The target is a cytochrome from Enterobacter kobei, with the sequence: MNFEEMISALTPHREEVSIKGFKFYARPMTVQEFGEFFYAGKSEKDRNDLMILNCIQNEAGEKVFTDIEQISKLYTTVRSQLAHAVTKASILSDESPDETEKN

The starting design is a 75-residue minibinder with three helices: QSFAEILRSFAEEENKSARYYQRALAFIELALELLRRDGDGSEEDREFERELEELIEMVERKVREREAEERRRRQ

This is the structural model for those sequences.
Amino acid sequence: MNFEEMISALTPHREEVSIKGFKFYARPMTVQEFGEFFYAGKSEKDRNDLMILNCIQNEAGEKVFTDIEQISKLYTTVRSQLAHAVTKASILSDESPDETEKN
Amino acid sequence: QSFAEILRSFAEEENKSARYYQRALAFIELALELLRRDGDGSEEDREFERELEELIEMVERKVREREAEERRRRQ
């Protein structure tokens, strides 16, 4: 609430997504994070899983998943929805990731 | 749904701001750069590269069209 609320208010908007009644919050990736996830995960599936691992949060802003193995156990449709939400948040925040990364 | 399909769905959006398309372009360009450096030359990587190139051309045009339209409306 205190520090975490302050950080959340200073960060880009999160994309809210509901899956079978469970709420998830996708924060945007930075360009640096996208590059890191893309490089570390050579397959398209691995990239999606890294995005989910690092960017899917609960309402309080904590990561929901702590291990790639947790994500690999999800139904394919759930993984796709979560990865889509992360990408959507990254694009729809209406701020340029390159401008944010320029420093 | 593959990552390429996700990127295509965002590139194919209509009536978005120039900033939206600029950000989509940056993500797709970075993906292409990383694929060229880190790809294995597999058939999947070659198909992904061709798709990314197609999406870049599509989104670049949308950026230019939307920038021109937004500039006109400010004048």

The site is mostly helical. On the target, Val31, Phe34, Phe38 and Tyr39 form one largely nonpolar patch, and the stretch from Ala83 to Leu92 supplies another, with charged loops nearby. All structures and effects of sequence changes described here are computed, not measured.

Is any binding penalty predicted from changing leucine 34 to phenylalanine in the binder's second helix? None; it brings a large bonus. The leucine only grazes the target's Phe34, Gly35 and Tyr39, whereas the new ring rests against target Phe34, Gly35 and Phe38. Glycine has no side chain, so it probably leaves a hollow that the larger ring fills. This mutant becomes the running best.

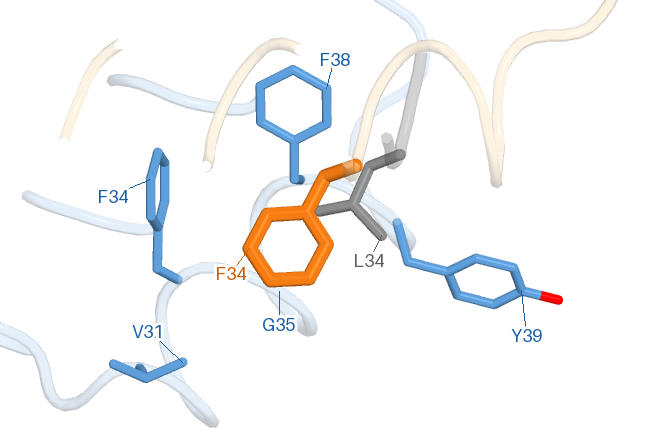
Leucine 34 to phenylalanine, with the old side chain gray, the new one orange, and target Phe34, Gly35, Phe38 and their neighbours blue. Each close-up shows one of several predicted models, with close polar atoms joined by dashes; the discussion ignores those that don't recur across predictions.

How does changing phenylalanine 48 to glutamate, in the third helix, affect the modelled bound state? It is strongly destabilised. The ring lay against target Phe38 and Glu44. The glutamate forms a salt bridge with target Arg47 instead, and binder Asp45 gains one with target Lys42, but binder Phe34 loses target Phe38. The salt bridges apparently cannot repay the lost aromatic packing, and Phe48 stays.

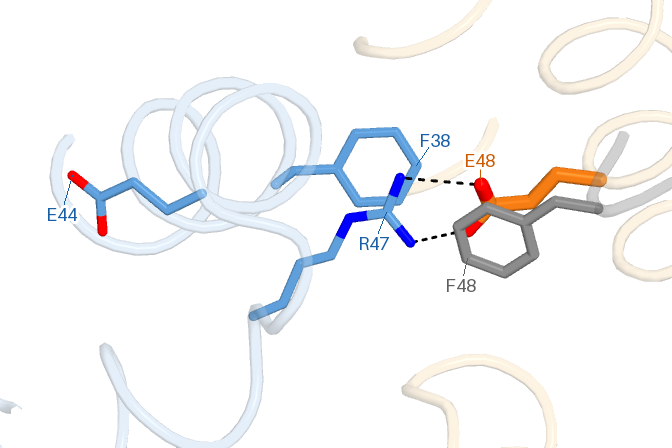
Phenylalanine 48 to glutamate, beside target Phe38, Glu44 and Arg47.

Is predicted binding preserved, improved or reduced after changing arginine 37 to glutamate in the second helix? Preserved. Neither side chain holds a steady contact with the target, which may be why reversing the charge matters so little. The running best stands.

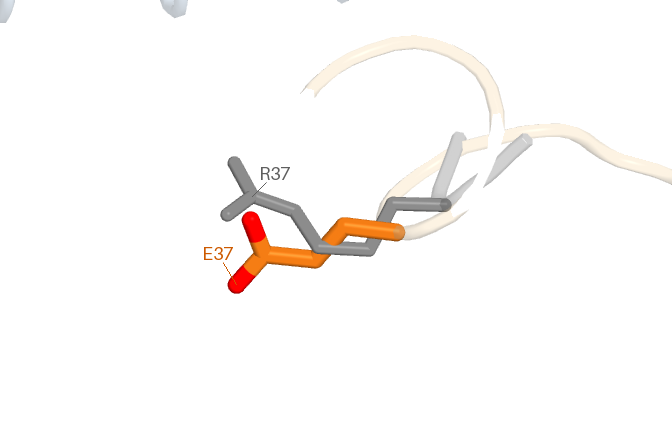
Arginine 37 to glutamate, with no target residue near enough to draw.

Does changing arginine 23 to lysine, also in the second helix, carry a predicted penalty? No, it is a bonus. The arginine leans on target Asp94 and hydrogen-bonds to its backbone, while the lysine merely brushes target Ile91, Leu92 and Asp94. Binder Ala4 gains a backbone hydrogen bond to target Glu44, but the contacts do not clearly explain the gain. Lys23 joins the running best.

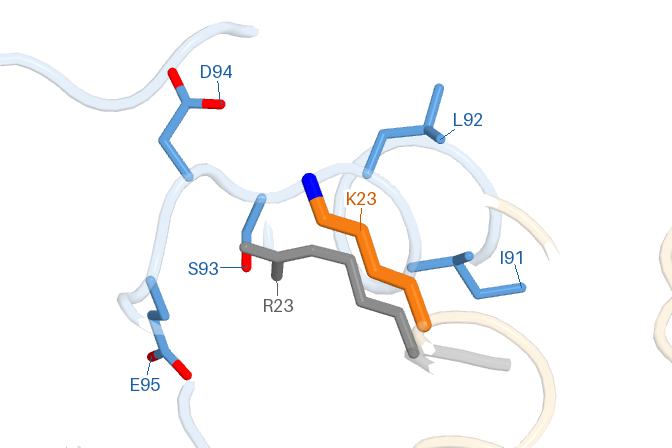
Arginine 23 to lysine, near target residues Ile91 to Glu95.

What does changing arginine 19 to tryptophan do to the modelled bound state? It is essentially unaltered. Early in the second helix, the arginine skims target Glu95 and Pro97; the tryptophan settles against target Leu92 and Glu95, and contacts shift around the binder's N-terminus. Extra packing at this edge seems to add little, and Arg19 stays.

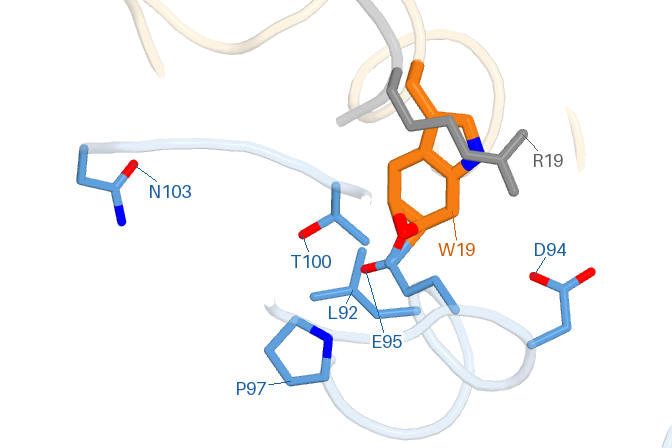
Arginine 19 to tryptophan, near target Leu92, Asp94, Glu95 and Pro97.

Is predicted binding kept, raised or lowered by changing glutamate 33 to histidine? Kept. Neither residue at this second-helix position steadily touches the target. Elsewhere, binder Asp40 gains a salt bridge with target Lys42 and binder Phe48 leaves target Glu44, with no net benefit. The change is set aside.

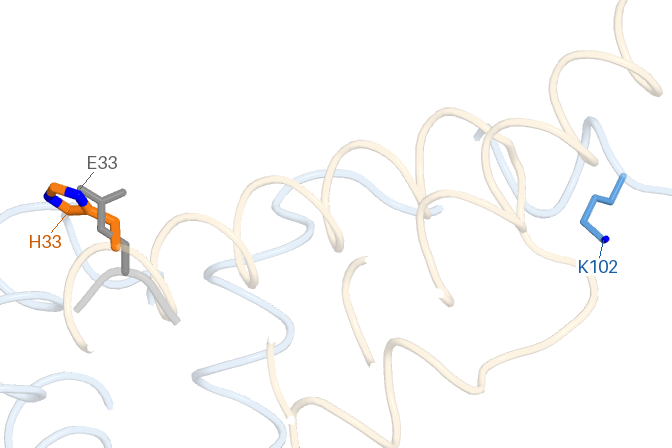
Glutamate 33 to histidine, with target Lys102.

Is a binding penalty expected from changing phenylalanine 3 to tryptophan in the first helix? Yes, a large one. The phenylalanine fits against target Phe34, Phe38 and Met51, and the tryptophan keeps only Phe34 and Met51. Binder Leu30, Ala31 and Phe48 also lose contacts with target Val31, Phe38 and Glu44, respectively. The bulkier ring probably disturbs the fit of its neighbours, so Phe3 remains.

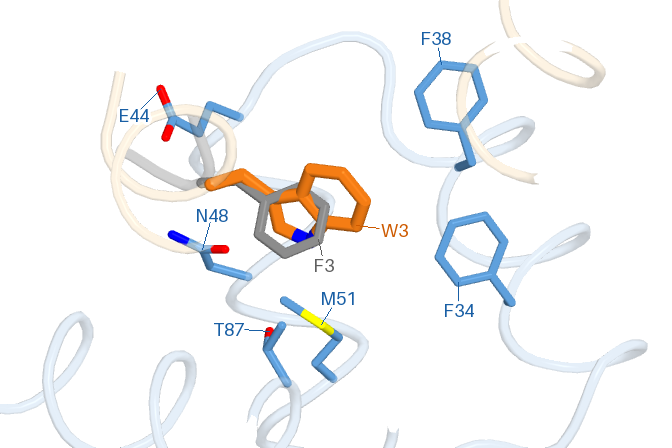
Phenylalanine 3 to tryptophan, among target Phe34, Phe38, Glu44 and Met51.

How would you characterise the modelled bound state after changing phenylalanine 10 to alanine, further along the first helix? Greatly destabilised. The ring spans target His84, Thr87, Lys88 and Ile91, a surface a methyl group could hardly cover. The mutant cannot be placed on the target with confidence, so its contacts are unknown, but the ring looks like an anchor and is retained.

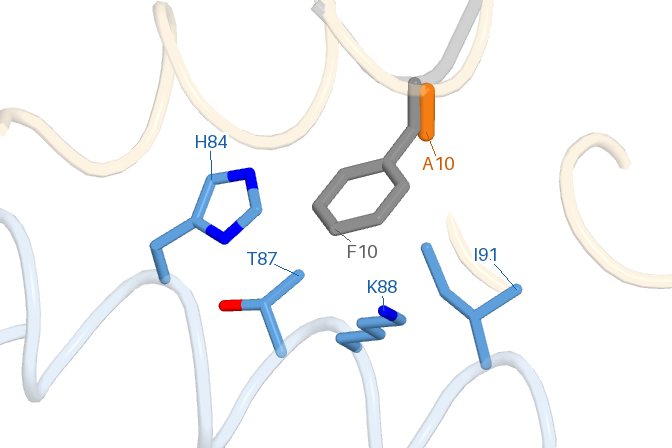
Phenylalanine 10 to alanine, laid onto the earlier design's pose beside target His84, Thr87, Lys88 and Ile91.

Is predicted binding preserved, improved or reduced when arginine 37 to glutamate, aspartate 38 to alanine and glutamate 49 to aspartate are combined? Improved. Binder Glu37 now hydrogen-bonds to target Tyr39. Binder Asp38 lay against Tyr39 alone, and the alanine contacts target Phe38 as well. Position 49, in the third helix, has no steady contact either way.

Removing a charge beside aromatic rings is a plausible benefit, and Glu37 made no difference alone, but no single change can be credited. All three enter the running best.

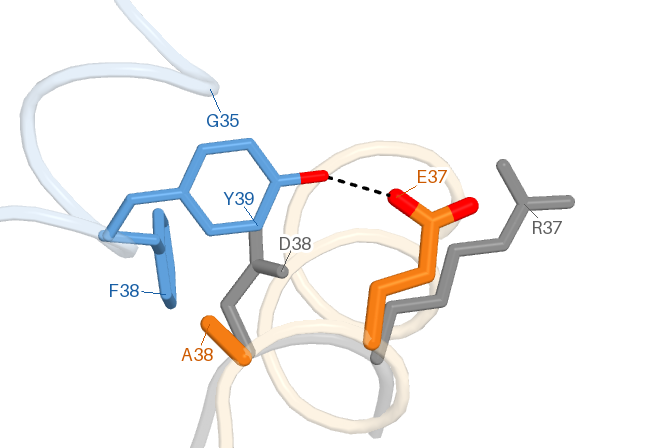
Aspartate 38 to alanine and arginine 37 to glutamate, beside target Gly35, Phe38 and Tyr39.

Is there a predicted cost to making glutamine 1 to methionine, lysine 16 to glutamine and alanine 24 to leucine together? None, and no bonus either. Binder residue 1 keeps its backbone hydrogen bonds to target Asn48 and Ser80, and loop residue 16 still has no steady contact. In the second helix, Leu24 presses on target Ile91, which the alanine hardly reached, while binder Phe3 loses target Phe38. The effects may be small or may cancel, and none of the three is kept.

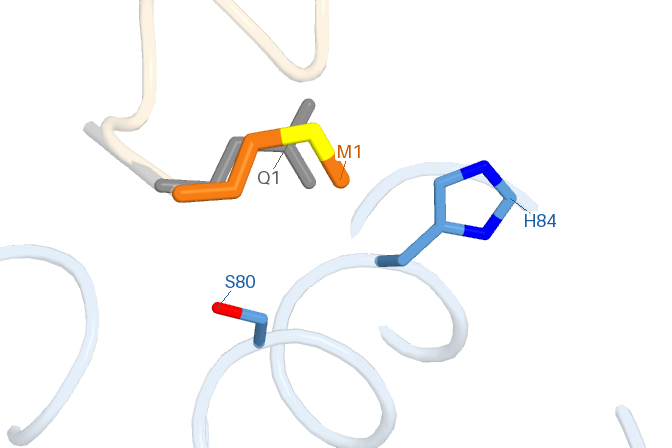
Glutamine 1 to methionine, near target Ser80 and His84.

How does the modelled bound state respond to changing the binder's glutamate 44 to glutamine? It is about as stable as before. This third-helix glutamate only just reaches target Lys42, and the glutamine has no steady partner, so the charge appears dispensable. The running best is unchanged.

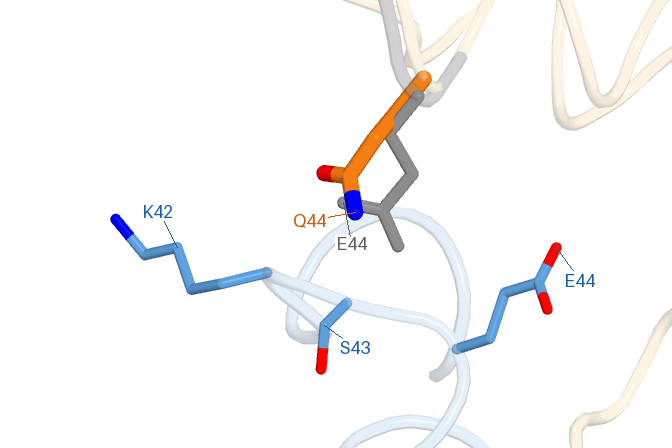
Binder glutamate 44 to glutamine, near target Lys42, Ser43 and Glu44.

Does predicted binding hold, rise or fall with glutamine 1 to methionine alone? It holds. The backbone hydrogen bonds to target Asn48 and Ser80 persist, as they need no particular side chain. The methionine adds packing on Ser80, while binder Phe48 loses target Phe38. Gln1 stays.

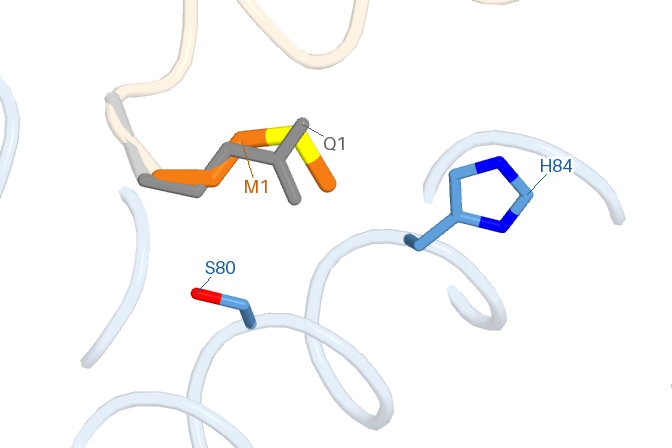
Glutamine 1 to methionine as a single change, beside target Ser80 and His84.

Is any binding penalty predicted from glutamine 1 to phenylalanine? Neither a penalty nor a bonus. The backbone hydrogen bonds give way to packing against target Asn48, Arg79 and Ser80. With three different side chains faring alike, the binder's tip seems tolerant, and the glutamine again remains.

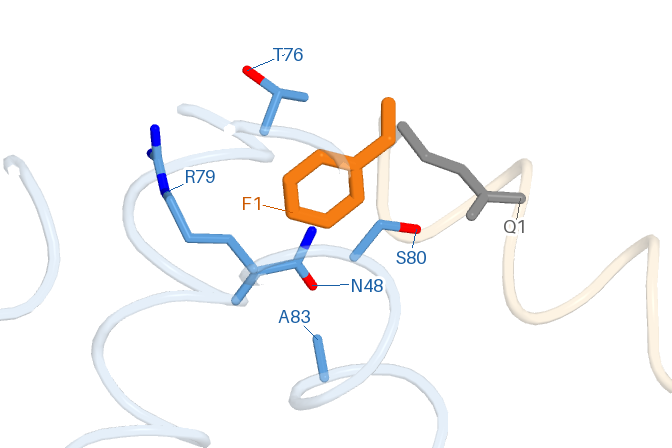
Glutamine 1 to phenylalanine, near target Asn48, Arg79 and Ser80.

What is the modelled effect on the bound state of changing alanine 31 to phenylalanine in the second helix? It is sharply destabilised. Both residues contact target Phe34 and Phe38, but with the ring in place, binder Glu37 loses its hydrogen bond to target Tyr39 and binder Phe48 loses target Phe38. The alanine probably fills the available room already, and it is retained.

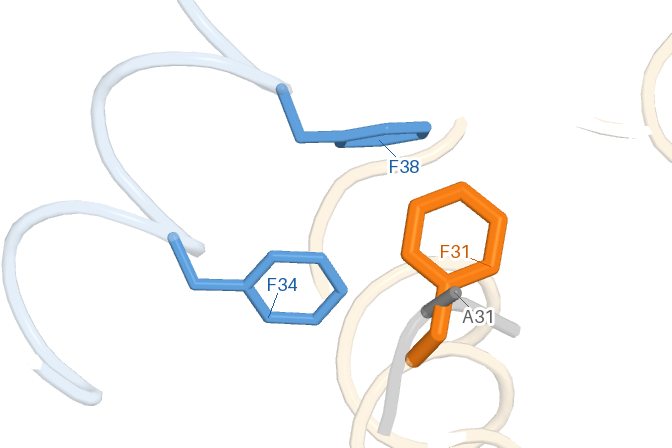
Alanine 31 to phenylalanine, against target Phe34 and Phe38.

Is predicted binding preserved, improved or reduced on returning the binder's phenylalanine 34 to leucine? Reduced, by a wide margin. The leucine still reaches target Phe34, Gly35 and Phe38, although binder Leu35 loses target Phe38. This agrees with the first mutant and suggests that a broad, flat ring fits here better than a branched side chain, even when both touch the same residues. The phenylalanine stays.

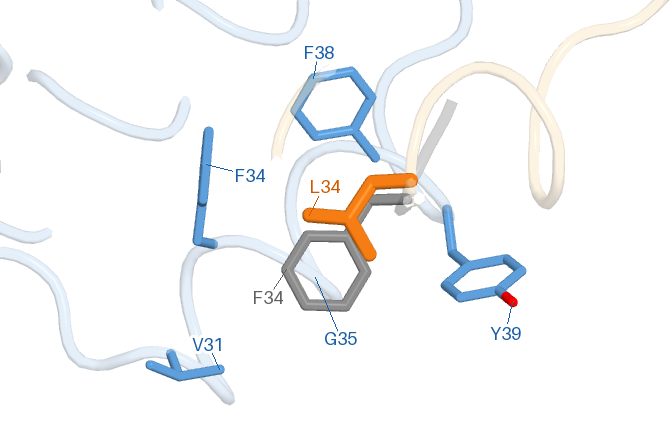
Binder phenylalanine 34 to leucine, facing target Phe34, Gly35, Phe38 and Tyr39.

Does changing serine 2 to asparagine, just before the first helix, bring a predicted penalty? No, nor any gain. The serine brushes target Asn48, whereas the asparagine lies against target Glu44, which also gains backbone hydrogen bonds from binder Phe3 and Ala4. However, the binder's own Glu44 comes close to that like charge, and binder Ala31 loses target Phe38. These shifts may offset each other, and Ser2 is kept.

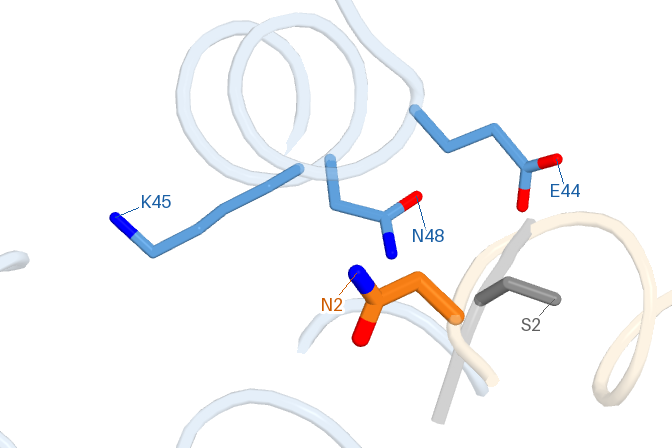
Serine 2 to asparagine, near target Glu44, Lys45 and Asn48.

How would you describe the modelled bound state after changing tyrosine 20 to arginine in the second helix? Severely destabilised. The tyrosine rests on target Leu92, a nonpolar partner likely to suit a ring better than a flexible, charged side chain. The mutant yields no trustworthy arrangement on the target, so that explanation rests on the old contact alone. Tyr20 remains.

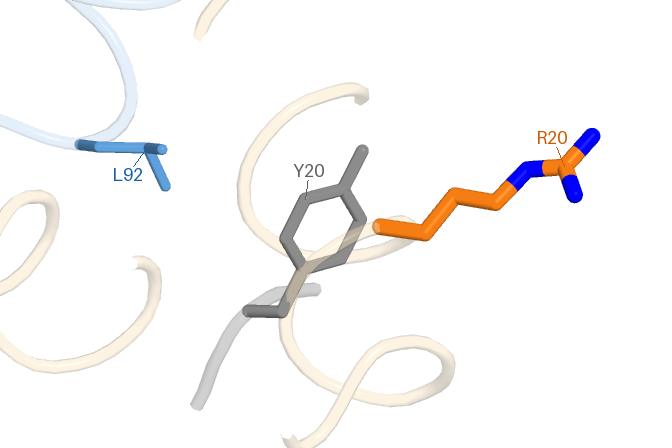
Tyrosine 20 to arginine, laid onto the earlier design's pose beside target Leu92.

Is predicted binding maintained, strengthened or weakened by changing arginine 19 to lysine? Maintained. The arginine glances off target Asp94 and the lysine off target Ser96, while binder Lys23 gains packing on target Ile91 and Asp94. As with tryptophan, this peripheral position seems to matter little, and the running best stands.

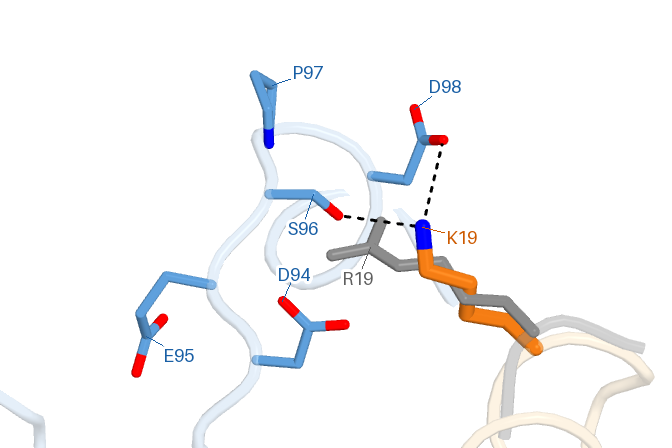
Arginine 19 to lysine, near target residues Asp94 to Asp98.

The best design overall carries arginine 23 to lysine, leucine 34 to phenylalanine, arginine 37 to glutamate, aspartate 38 to alanine and glutamate 49 to aspartate. It is predicted to bind far better than the start, with a confidently modelled interface, and its sequence is: QSFAEILRSFAEEENKSARYYQKALAFIELALEFLREAGDGSEEDREFDRELEELIEMVERKVREREAEERRRRQ

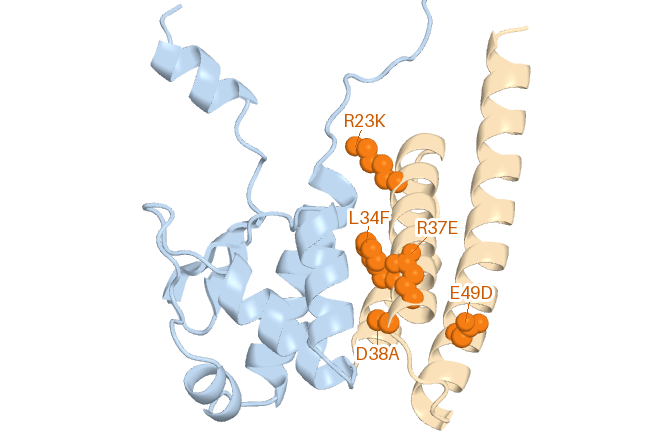
The final complex, with the target pale blue, the binder pale orange and the side chains that differ from the start as orange spheres.

For this target, the predictions favor closely fitted aromatic packing on two patches. Around target Phe34 and Phe38, they favor phenylalanine at binder positions 3, 34 and 48, with a small alanine at 31. On the other patch, they favor Phe10 against target His84, Thr87, Lys88 and Ile91, and Tyr20 against target Leu92. Binder Ile6, Phe27, Leu30 and Leu35 complete this nonpolar face, though none was varied.

At the rim, the predictions prefer lysine to arginine at binder position 23, and favor Glu37 and Ala38 beside target Tyr39 as part of a set with Asp49. Binder positions 1, 2, 19, 33 and 44 tolerate the changes tried without gaining from them. The changes to avoid, by these predictions, are extra bulk at 3 or 31, a smaller side chain at 10 or 34, and a charge in place of the ring at 20 or 48, even when it buys a salt bridge.